# Recognition of a Bacillus cereus group cytoplasmic protein by a helical minibinder

A site that mixes hydrocarbon with charge poses a double problem: a partner must cover the nonpolar patches while compensating any polar groups it deprives of water. A cytoplasmic protein from the Bacillus cereus group presented such a surface, built from helices, strands and loops, to a 75-residue minibinder.

The target sequence, possibly one domain of the protein: MKLTAKGSFEEVNEIMGMVGENKILKPKNVILEPSEDGDAFTLEITFQGEEAENNDNLSDNSIRYAIKCYEDGEFKGYYMQFNTKGIDVVPMRELAVIEDKAIAEERIKTLTEIHKIRPNHTHHFEIEEF

The starting binder: SKESILKKINKLEKEIKKAGFSPKVEKFLLKKVKDLRKELENSDFEDPEYSILMFIIMVQDLFVMFLRFKRAKNQ

A model of the two together, with the target as the first chain:
């Protein structure tokens, strides 16, 4: 079975989060590419049935990270993206995976820097392993 | 400062080149980096630091997304 979609940054990340939580539909091949105009992304997922081989040995060794976002002391969610309206968050860390701790740390540093330029709220970020 | 921002852009470019993306994805991300460098060169305007940092974060978010999806192939 094959899923094909064209969507925004937010939409393709949401689809992948939902697929990653699904224990019945196991992705065999995942292709994400920028669309021709660069404003959207094309996603193609090829699935195997329940009888498909289990090929998850790399995922068993991987530590995953997410960035917890707080605004004025209130937990808002897990960092997904920054856009012209500010920080977008998601409620589940599986939708906001960062594979490398150093990348998460650098992101927090930059997010902290940008909020010092226009300090409208007190922002706080924490790395969560899972 | 321009120097600190340039360091962020240089690091991001290095990480993109090391990630093993497909040629289409790598070209896309490096084009974004090239646009960041061009924006930095033109940063004599009023509020360059906020805008360039915002664009850097947006490219970093793209990098992380493509990296996550690339690694999903190994499931």
């Amino acid at each position: 079975m094959k899923l094909t979609a064209k969507g925004s940054f937010e939409e393709v990340n949401e689809i992948m989060g939902m697929v990653g939580e699904n224990k019945i539909l196991k992705p065999k091949n995942v292709i994400l590419e920028p669309s021709e105009d660069g404003d959207a992304f094309t996603l193609e997922i090829t699935f195997q049935g329940e009888e498909a081989e289990n090929n998850d040995n790399l995922s068993d060794n991987s530590i995953r990270y997410a960035i917890k976002c707080y605004e004025d002391g209130e937990f808002k969610g897990y960092y997904m993206q920054f856009n012209t309206k500010g920080i977008d968050v998601v409620p589940m860390r599986e939708l906001a995976v960062i594979e490398d701790k150093a990348i998460a740390e650098e992101r927090i540093k930059t997010l902290t820097e940008i909020h010092k330029i226009r300090p409208n709220h007190t922002h706080h970020f924490e790395i969560e392993e899972f | 400062s321009k120097e600190s921002i340039l360091k962020k852009i240089n690091k991001l470019e290095k990480e993109i080149k090391k990630a093993g993306f497909s040629p289409k994805v790598e070209k896309f991300l490096l084009k974004k980096v090239k646009d960041l460098r061009k924006e930095l060169e033109n940063s004599d305007f009023e509020d360059p630091e906020y805008s360039i940092l915002m664009f850097i974060i947006m490219v970093q978010d793209l990098f992380v997304m493509f990296l996550r999806f690339k690694r999903a192939k190994n499931q």

All structures were predicted, and the binding outcomes were computational estimates, never measured. At each step a script mutated the incumbent, the best design so far, which was replaced only when the calculation favored the variant. Target residues are labelled as such below; all others belong to the binder, whose third helix supplied most of the starting interface.

1. The first variant carried phenylalanine in place of Tyr50 and glutamate in place of Val64, both in the third helix. Tyr50 had rested against target Ile114, Ile117 and Arg118, while Val64 had grazed target Val97, Ile98, Ile103 and Arg107. Predicted affinity was far lower, and no reliable binding geometry emerged. A carboxylate among mostly nonpolar neighbors may have been costly, although loss of the tyrosine hydroxyl could also have mattered.

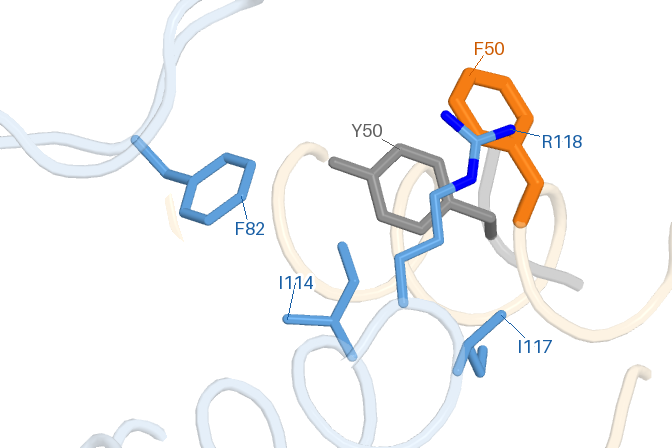
Phenylalanine in place of Tyr50 beside target Phe82, Ile114, Ile117 and Arg118, with the old side chain gray, the new one orange and target residues blue. The close-ups each come from a single predicted structure, whose polar contacts are dashed; the discussion ignores those that don't recur across predictions.

2. This step put leucine in place of Ile9, aspartate in place of Gln60 and tyrosine in place of Phe69. Ile9, in the first helix, had no steady target contact; in the third, Gln60 had touched target Arg107, and Phe69 target Asn13, Met16, Val30, Leu32 and Leu43. The calculation favored the variant, which became the incumbent. The binder shifted, losing the salt bridges from Lys8 and Lys11. The Asp60 backbone hydrogen-bonded to target Arg107, while Tyr69 met target Pro34 and bonded to the backbone of target Leu32. The added hydroxyl plausibly suited this strand, but its contribution was not isolated.

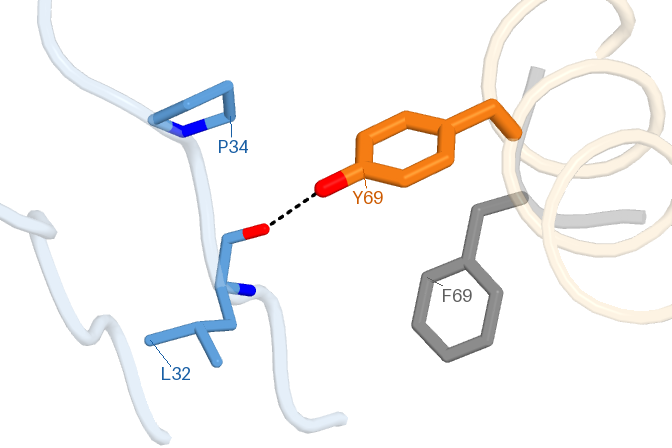
Tyrosine in place of Phe69, with target Leu32 and Pro34.

3. The third helix received glutamine in place of Tyr50, valine in place of Ile57 and phenylalanine in place of Met58. Tyr50 had covered target Ile114, Ile117 and Arg118, and Ile57 target Phe82, Thr110 and Ile114; Met58 had only brushed target Phe82 and Asn83. The combination was strongly disfavored by the calculation and could not be placed with confidence. Shrinking two packing residues probably weakened the nonpolar contact, and the new ring may have fitted poorly.

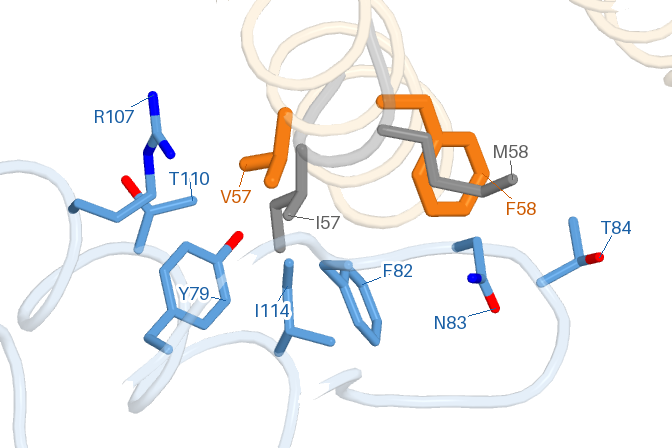
Valine in place of Ile57 and phenylalanine in place of Met58, near target Phe82, Asn83, Thr110 and Ile114.

4. Leucine in place of Met54 accompanied phenylalanine in place of Met58. The former methionine had lain against target Phe82 and Thr84, the latter at the fringe of target Phe82 and Asn83. Predicted affinity fell steeply, with no convincing complex. Flexible, unbranched methionines may have followed this surface more easily than a branched chain or rigid ring could.

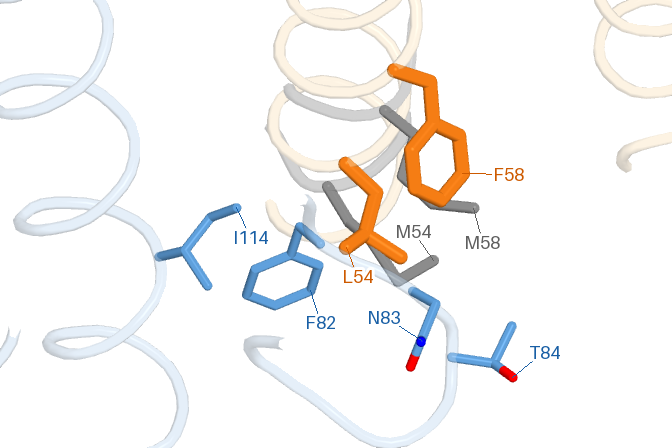
Leucine in place of Met54 and phenylalanine in place of Met58, near target Phe82, Asn83 and Thr84.

5. Next came glutamine in place of Glu49 and arginine in place of Leu53. Both faced a target helix, Glu49 touching its Ile117 and Leu53 its Thr110, Glu113 and Ile114. The result was a much lower predicted affinity. Arg53 formed a salt bridge with target Glu113 and lay against target Ile114 and Ile117, but Gln49 scarcely reached the target and Asp60 lost its hydrogen bond. The new ion pair apparently did not repay the disturbed packing.

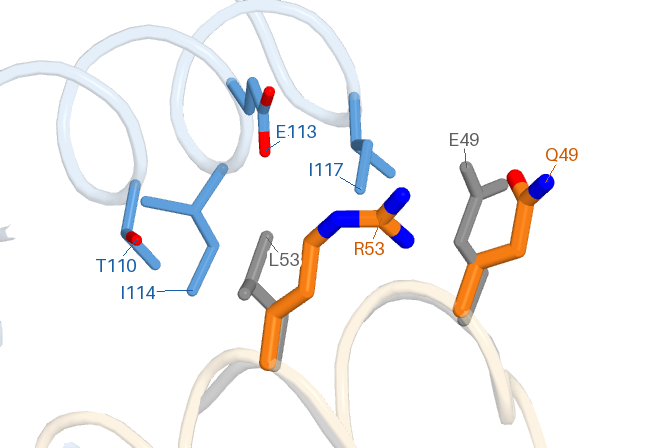
Arginine in place of Leu53 and glutamine in place of Glu49, with target Thr110, Glu113, Ile114 and Ile117.

6. The mutations were isoleucine in place of Leu53, valine in place of Ile57 and phenylalanine in place of Arg68. The aliphatic pair had shared target Thr110 and Ile114; Arg68, farther along the third helix, had hydrogen-bonded to the loop backbone at target Ala96 and Val97. The calculation heavily disfavored this variant and found no dependable pose. Altered branching and reduced volume may have spoiled the helical packing, though the phenylalanine could equally have been responsible.

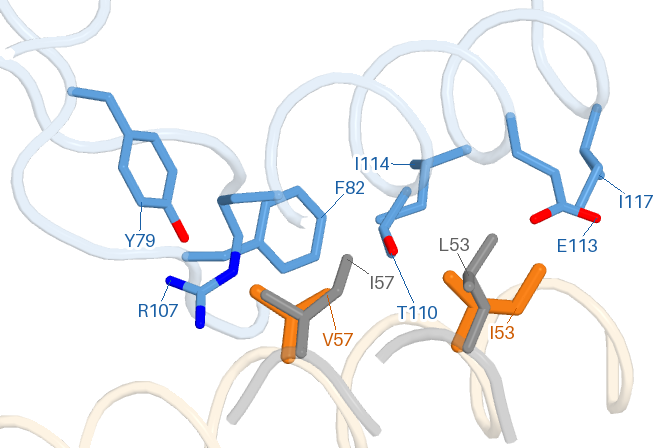
Valine in place of Ile57 and isoleucine in place of Leu53, with target Phe82, Thr110, Glu113 and Ile114.

7. This variant had glutamate in place of Phe28, proline in place of Asp61 and lysine in place of Arg68. From the second helix, Phe28 had covered target Pro34 and Phe41. Asp61 had paired with target Arg107 and hydrogen-bonded to target Tyr79 and the backbone of target Phe82, while Arg68 had engaged the target loop. Predicted affinity dropped sharply, and the binding mode was unresolved. Proline could not reproduce that polar network and probably distorted the helix; glutamate also offered charge to a nonpolar patch.

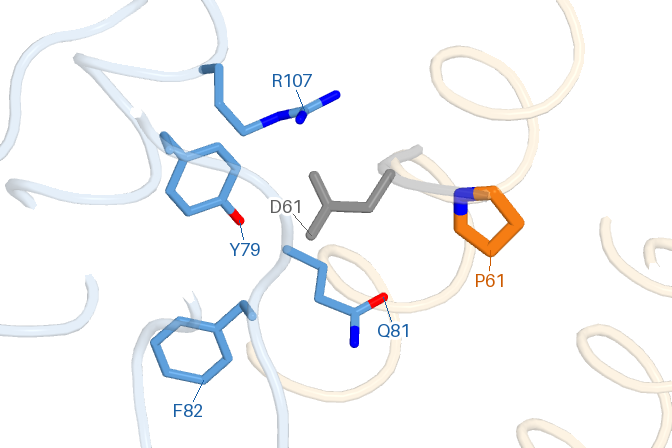
Proline in place of Asp61, with target Tyr79, Gln81, Phe82 and Arg107.

8. Glycine in place of Leu53 was paired with phenylalanine in place of Arg68. The leucine had contacted target Thr110, Glu113 and Ile114, the arginine target Ala96 and Val97. The pair was strongly disfavored by the calculation, leaving no trustworthy pose. Glycine removed a packing side chain and may have loosened the helix, while the ring may have been awkward beside the target loop.

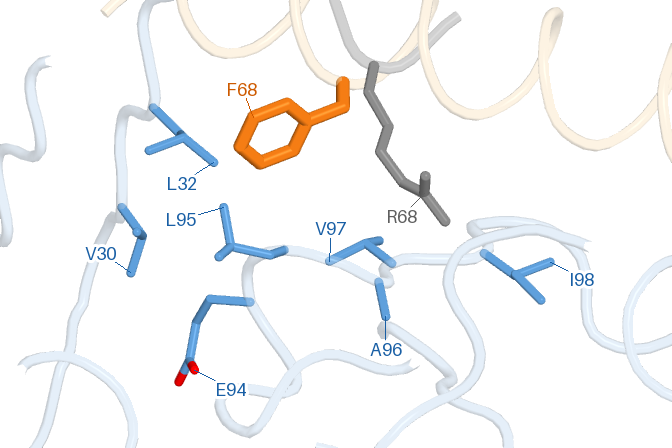
Phenylalanine in place of Arg68, near target Leu95, Ala96 and Val97.

9. The script introduced glycine in place of Asp47 and alanine in place of Arg71. Asp47, in the loop before the third helix, had formed a salt bridge with target Arg118, as had Arg71 with target Glu99. Predicted affinity was much lower, and no orientation was well supported. These ion pairs may have steadied opposite ends of the helix, but their roles were not separated.

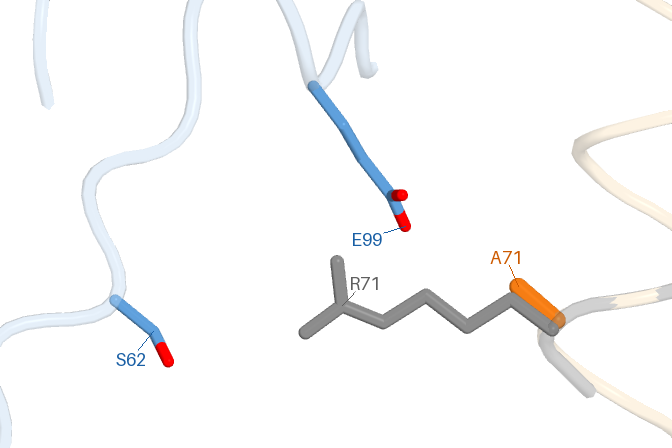
Alanine in place of Arg71, with target Ser62 and Glu99.

10. The third helix took leucine in place of Ile57, threonine in place of Val64 and glutamine in place of Ala72. Ile57 had contacted target Phe82, Thr110 and Ile114, Val64 had skimmed the surface around target Arg107, and Ala72 had no lasting partner. Predicted affinity was higher, and all three were carried forward. Leu57 additionally reached target Arg107 and Leu111, and Thr64 hydrogen-bonded to that arginine. Gln72 touched target Ile31 and bonded to the backbone of target Leu32, while Gln75 bonded to target Asn29. A closer fit and new polar contacts probably together outweighed losses at Leu53, Met54 and Asp60.

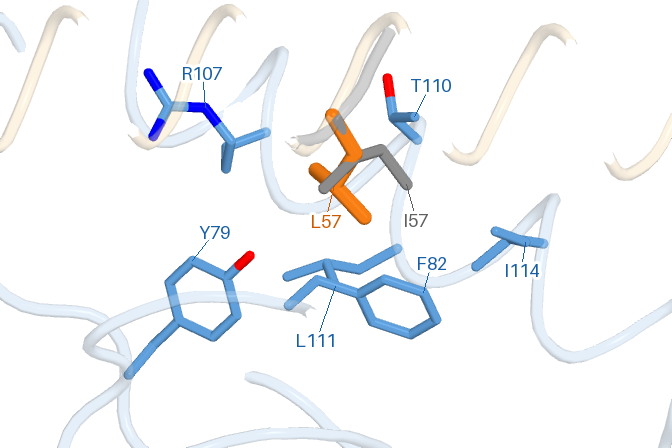
Leucine in place of Ile57, among target Phe82, Arg107, Thr110, Leu111 and Ile114.

11. Serine in place of Glu39 came with lysine in place of Leu57 and glutamate in place of Tyr69. Glu39, in the second helix, had grazed target Thr84; Leu57 had occupied the patch around target Phe82 and Leu111, and Tyr69 had engaged target Leu32 and Pro34. The calculation disfavored the set by a wide margin, yielding no credible complex. The likely cost was stripping water from charges at two packing positions.

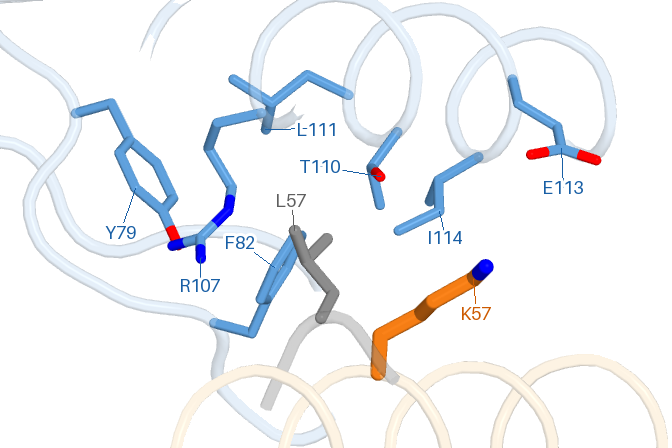
Lysine in place of Leu57, among target Phe82, Arg107, Leu111 and Ile114.

12. At the end of the second helix, lysine in place of Asn42 was combined with asparagine in place of Ser43, a loop residue. Neither original had a steady target contact. Predicted affinity was essentially unchanged, so the incumbent stayed. The replacements also remained off the interface, which probably explained the indifference, although Leu53, Met58 and Asp60 gained some packing.

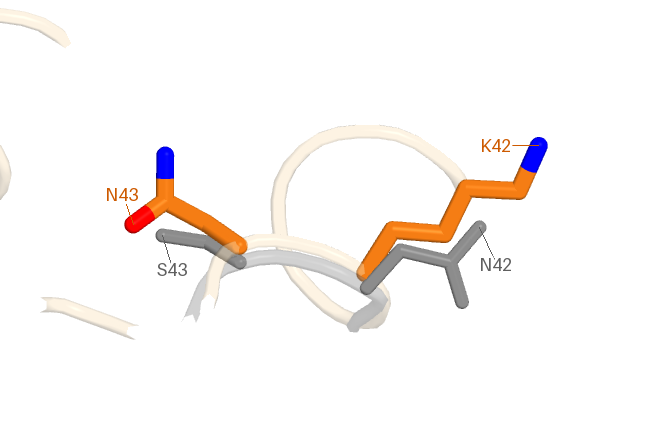
Lysine in place of Asn42 and asparagine in place of Ser43, with no target residue near enough to draw.

13. This step placed histidine in place of Phe28, glutamine in place of Tyr50 and phenylalanine in place of Leu57. The originals had covered the patches around target Phe41, Ile117 and Phe82, respectively. Far lower predicted affinity followed, without a well-defined pose. The more polar side chains may have weakened two patches while the ring crowded the third.

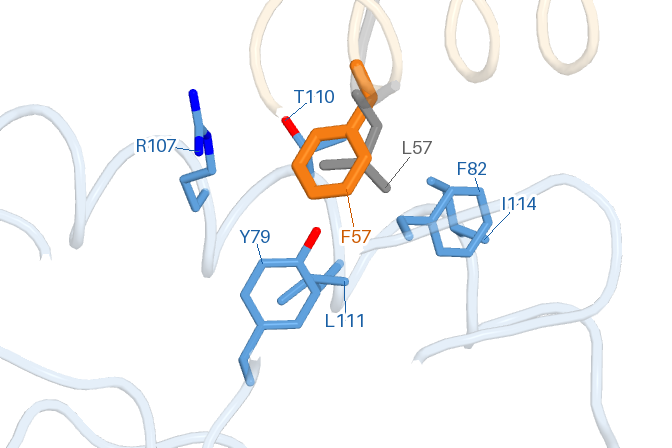
Phenylalanine in place of Leu57, among target Tyr79, Phe82, Leu111 and Ile114.

14. Glutamine in place of Tyr50 was tried with isoleucine in place of Arg68. The tyrosine had lain across target Ile114, Ile117 and Arg118, and the arginine had bonded to the backbone of target Ala96 and Val97. The calculation strongly disfavored the variant, whose placement was uncertain. Loss of the broad aromatic face was a plausible cause, consistent with steps 3 and 13, though Gln50 never appeared alone.

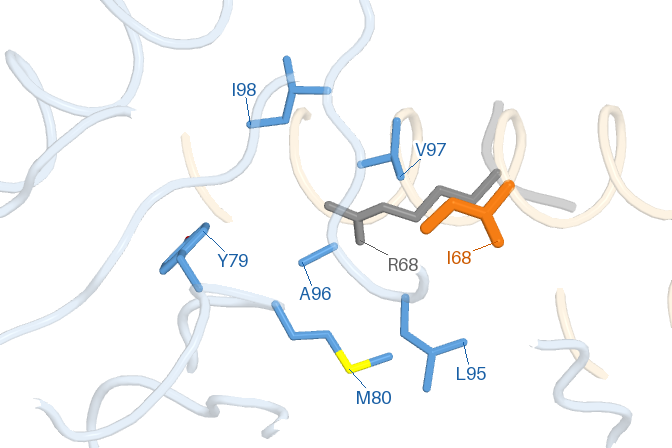
Isoleucine in place of Arg68, near target Met80, Ala96 and Val97.

15. The variant bore asparagine in place of Glu39, valine in place of Glu49 and lysine in place of Tyr50. Glu39 had brushed target Thr84, Glu49 had touched target Ile117, and Tyr50 had spanned target Ile114, Ile117 and Arg118. Predicted affinity declined greatly. Asn39 and Val49 made no steady contact, and Lys50 kept target Ile117 but brought its charge near target Arg118, whose salt bridge with Asp47 disappeared. Repulsion probably compounded the loss of packing.

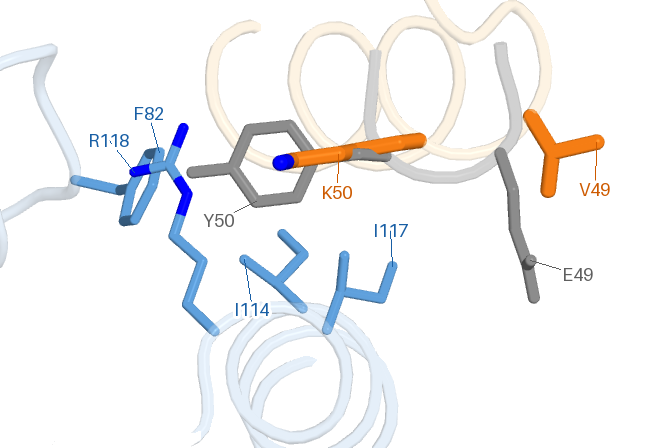
Lysine in place of Tyr50 and valine in place of Glu49, with target Ile114, Ile117 and Arg118.

16. Leucine in place of Phe28 joined isoleucine in place of Leu57 and tryptophan in place of Arg71. Phe28 had covered target Pro34 and Phe41, Leu57 had reached from target Phe82 to target Arg107, and Arg71 had paired with target Glu99. This set was heavily disfavored by the calculation. Leu28 lost target Phe41, Ile57 lost target Arg107, and Trp71 hardly met target Glu99; Gln72 and Gln75 also shed contacts. Several separate losses appeared to have accumulated.

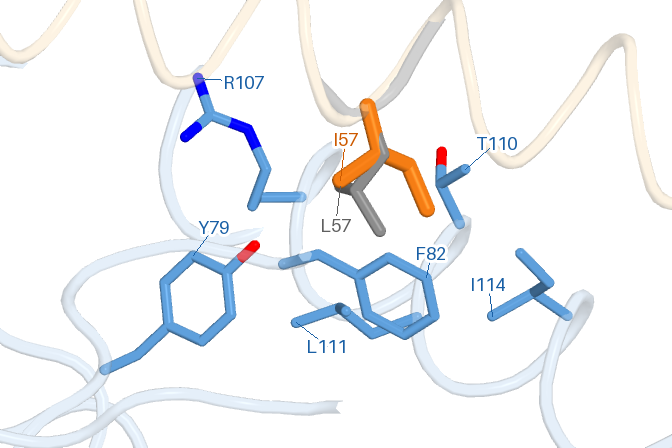
Isoleucine in place of Leu57, among target Phe82, Arg107, Leu111 and Ile114.

17. The next mutations were valine in place of Lys27 and alanine in place of Arg68. Lys27, in the second helix, had grazed target Glu36, while Arg68 had hydrogen-bonded to the backbone of target Ala96 and Val97. The calculation showed no clear preference, and the incumbent was retained. Neither new residue held a target contact, although Lys24 paired with target Glu33 and Met58 met target Asn83. Either these gains compensated, or the arginine's bonds had offered little advantage over bonds to water. Their loss alone therefore seemed unlikely to explain steps 6, 7, 8 and 14.

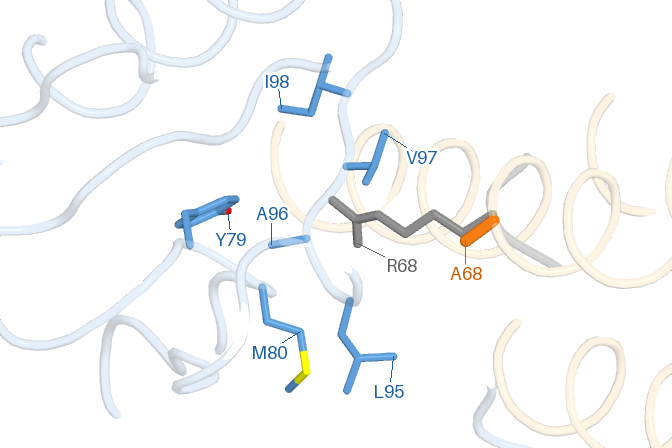
Alanine in place of Arg68, near target Met80, Ala96 and Val97.

18. Valine in place of Leu12, in the first helix, accompanied asparagine in place of Ser43. Neither old residue had consistently touched the target. Predicted affinity rose, making this the incumbent. The new residues also lay off the interface, but Lys24 gained a salt bridge with target Glu33 and Met54 regained target Thr84. Because Asn43 had been part of the neutral step 12, repacking around Val12 was a possible cause, though the contacts did not establish one.

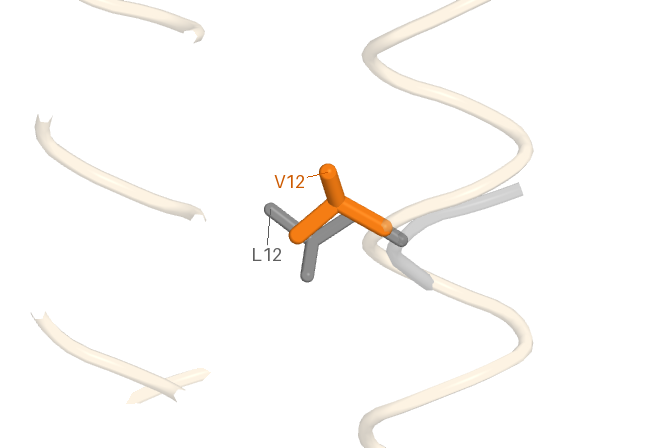
Valine in place of Leu12, with no target residue near enough to draw.

19. The start of the third helix received isoleucine in place of Pro48 and lysine in place of Glu49. Pro48 had no regular target partner, and Glu49 had leaned on target Ile117. Predicted affinity was far lower, with no reliable bound arrangement. Proline and glutamate both suit the first turn of a helix, so replacing them may have unsettled it; lysine may also have been repelled by target Arg118.

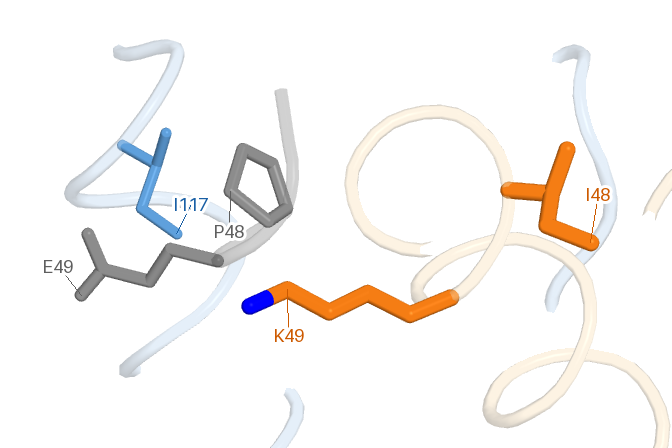
Lysine in place of Glu49 and isoleucine in place of Pro48, with target Ile117.

The best design overall came from step 18. It carried Leu9, Asp60 and Tyr69 from step 2, Leu57, Thr64 and Gln72 from step 10, and finally Val12 and Asn43. Its interface was confidently modelled, and its predicted affinity was far higher than that of the starting binder.

The final sequence: SKESILKKLNKVEKEIKKAGFSPKVEKFLLKKVKDLRKELENNDFEDPEYSILMFILMVDDLFTMFLRYKRQKNQ

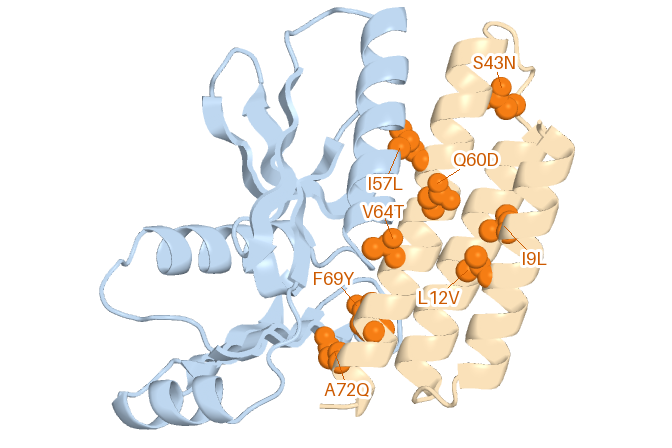
The whole final complex, with the target pale blue, the binder pale orange and side chains that differ from the start as orange spheres.

The predictions favored a helix presenting a closely fitted, largely nonpolar face: aromatic Tyr50 against target Ile114 and Ile117, Leu53 beside it, flexible Met54 on target Phe82, and Leu57 reaching target Phe82, Leu111 and Ile114. Aromatic Phe28 covered a second patch at target Pro34 and Phe41. Polar groups were favored where they had partners: the Asp61 carboxylate with target Tyr79 and Arg107, small Thr64 with target Glu99 and Arg107, and Asp47 with target Arg118. Along the strand, Gln72 bonded to the backbone of target Leu32, while Tyr69 ended against target Pro34.

The calculation disfavored variants that brought charge to positions 50, 53 or 57, trimmed or reshaped the favored packing residues, put glycine or proline within the third helix, or removed the ion pairs at both its ends. Arg68 appeared dispensable despite its hydrogen bonds. Since every step combined mutations, these predicted preferences were firmer for groups of side chains than for any one alone.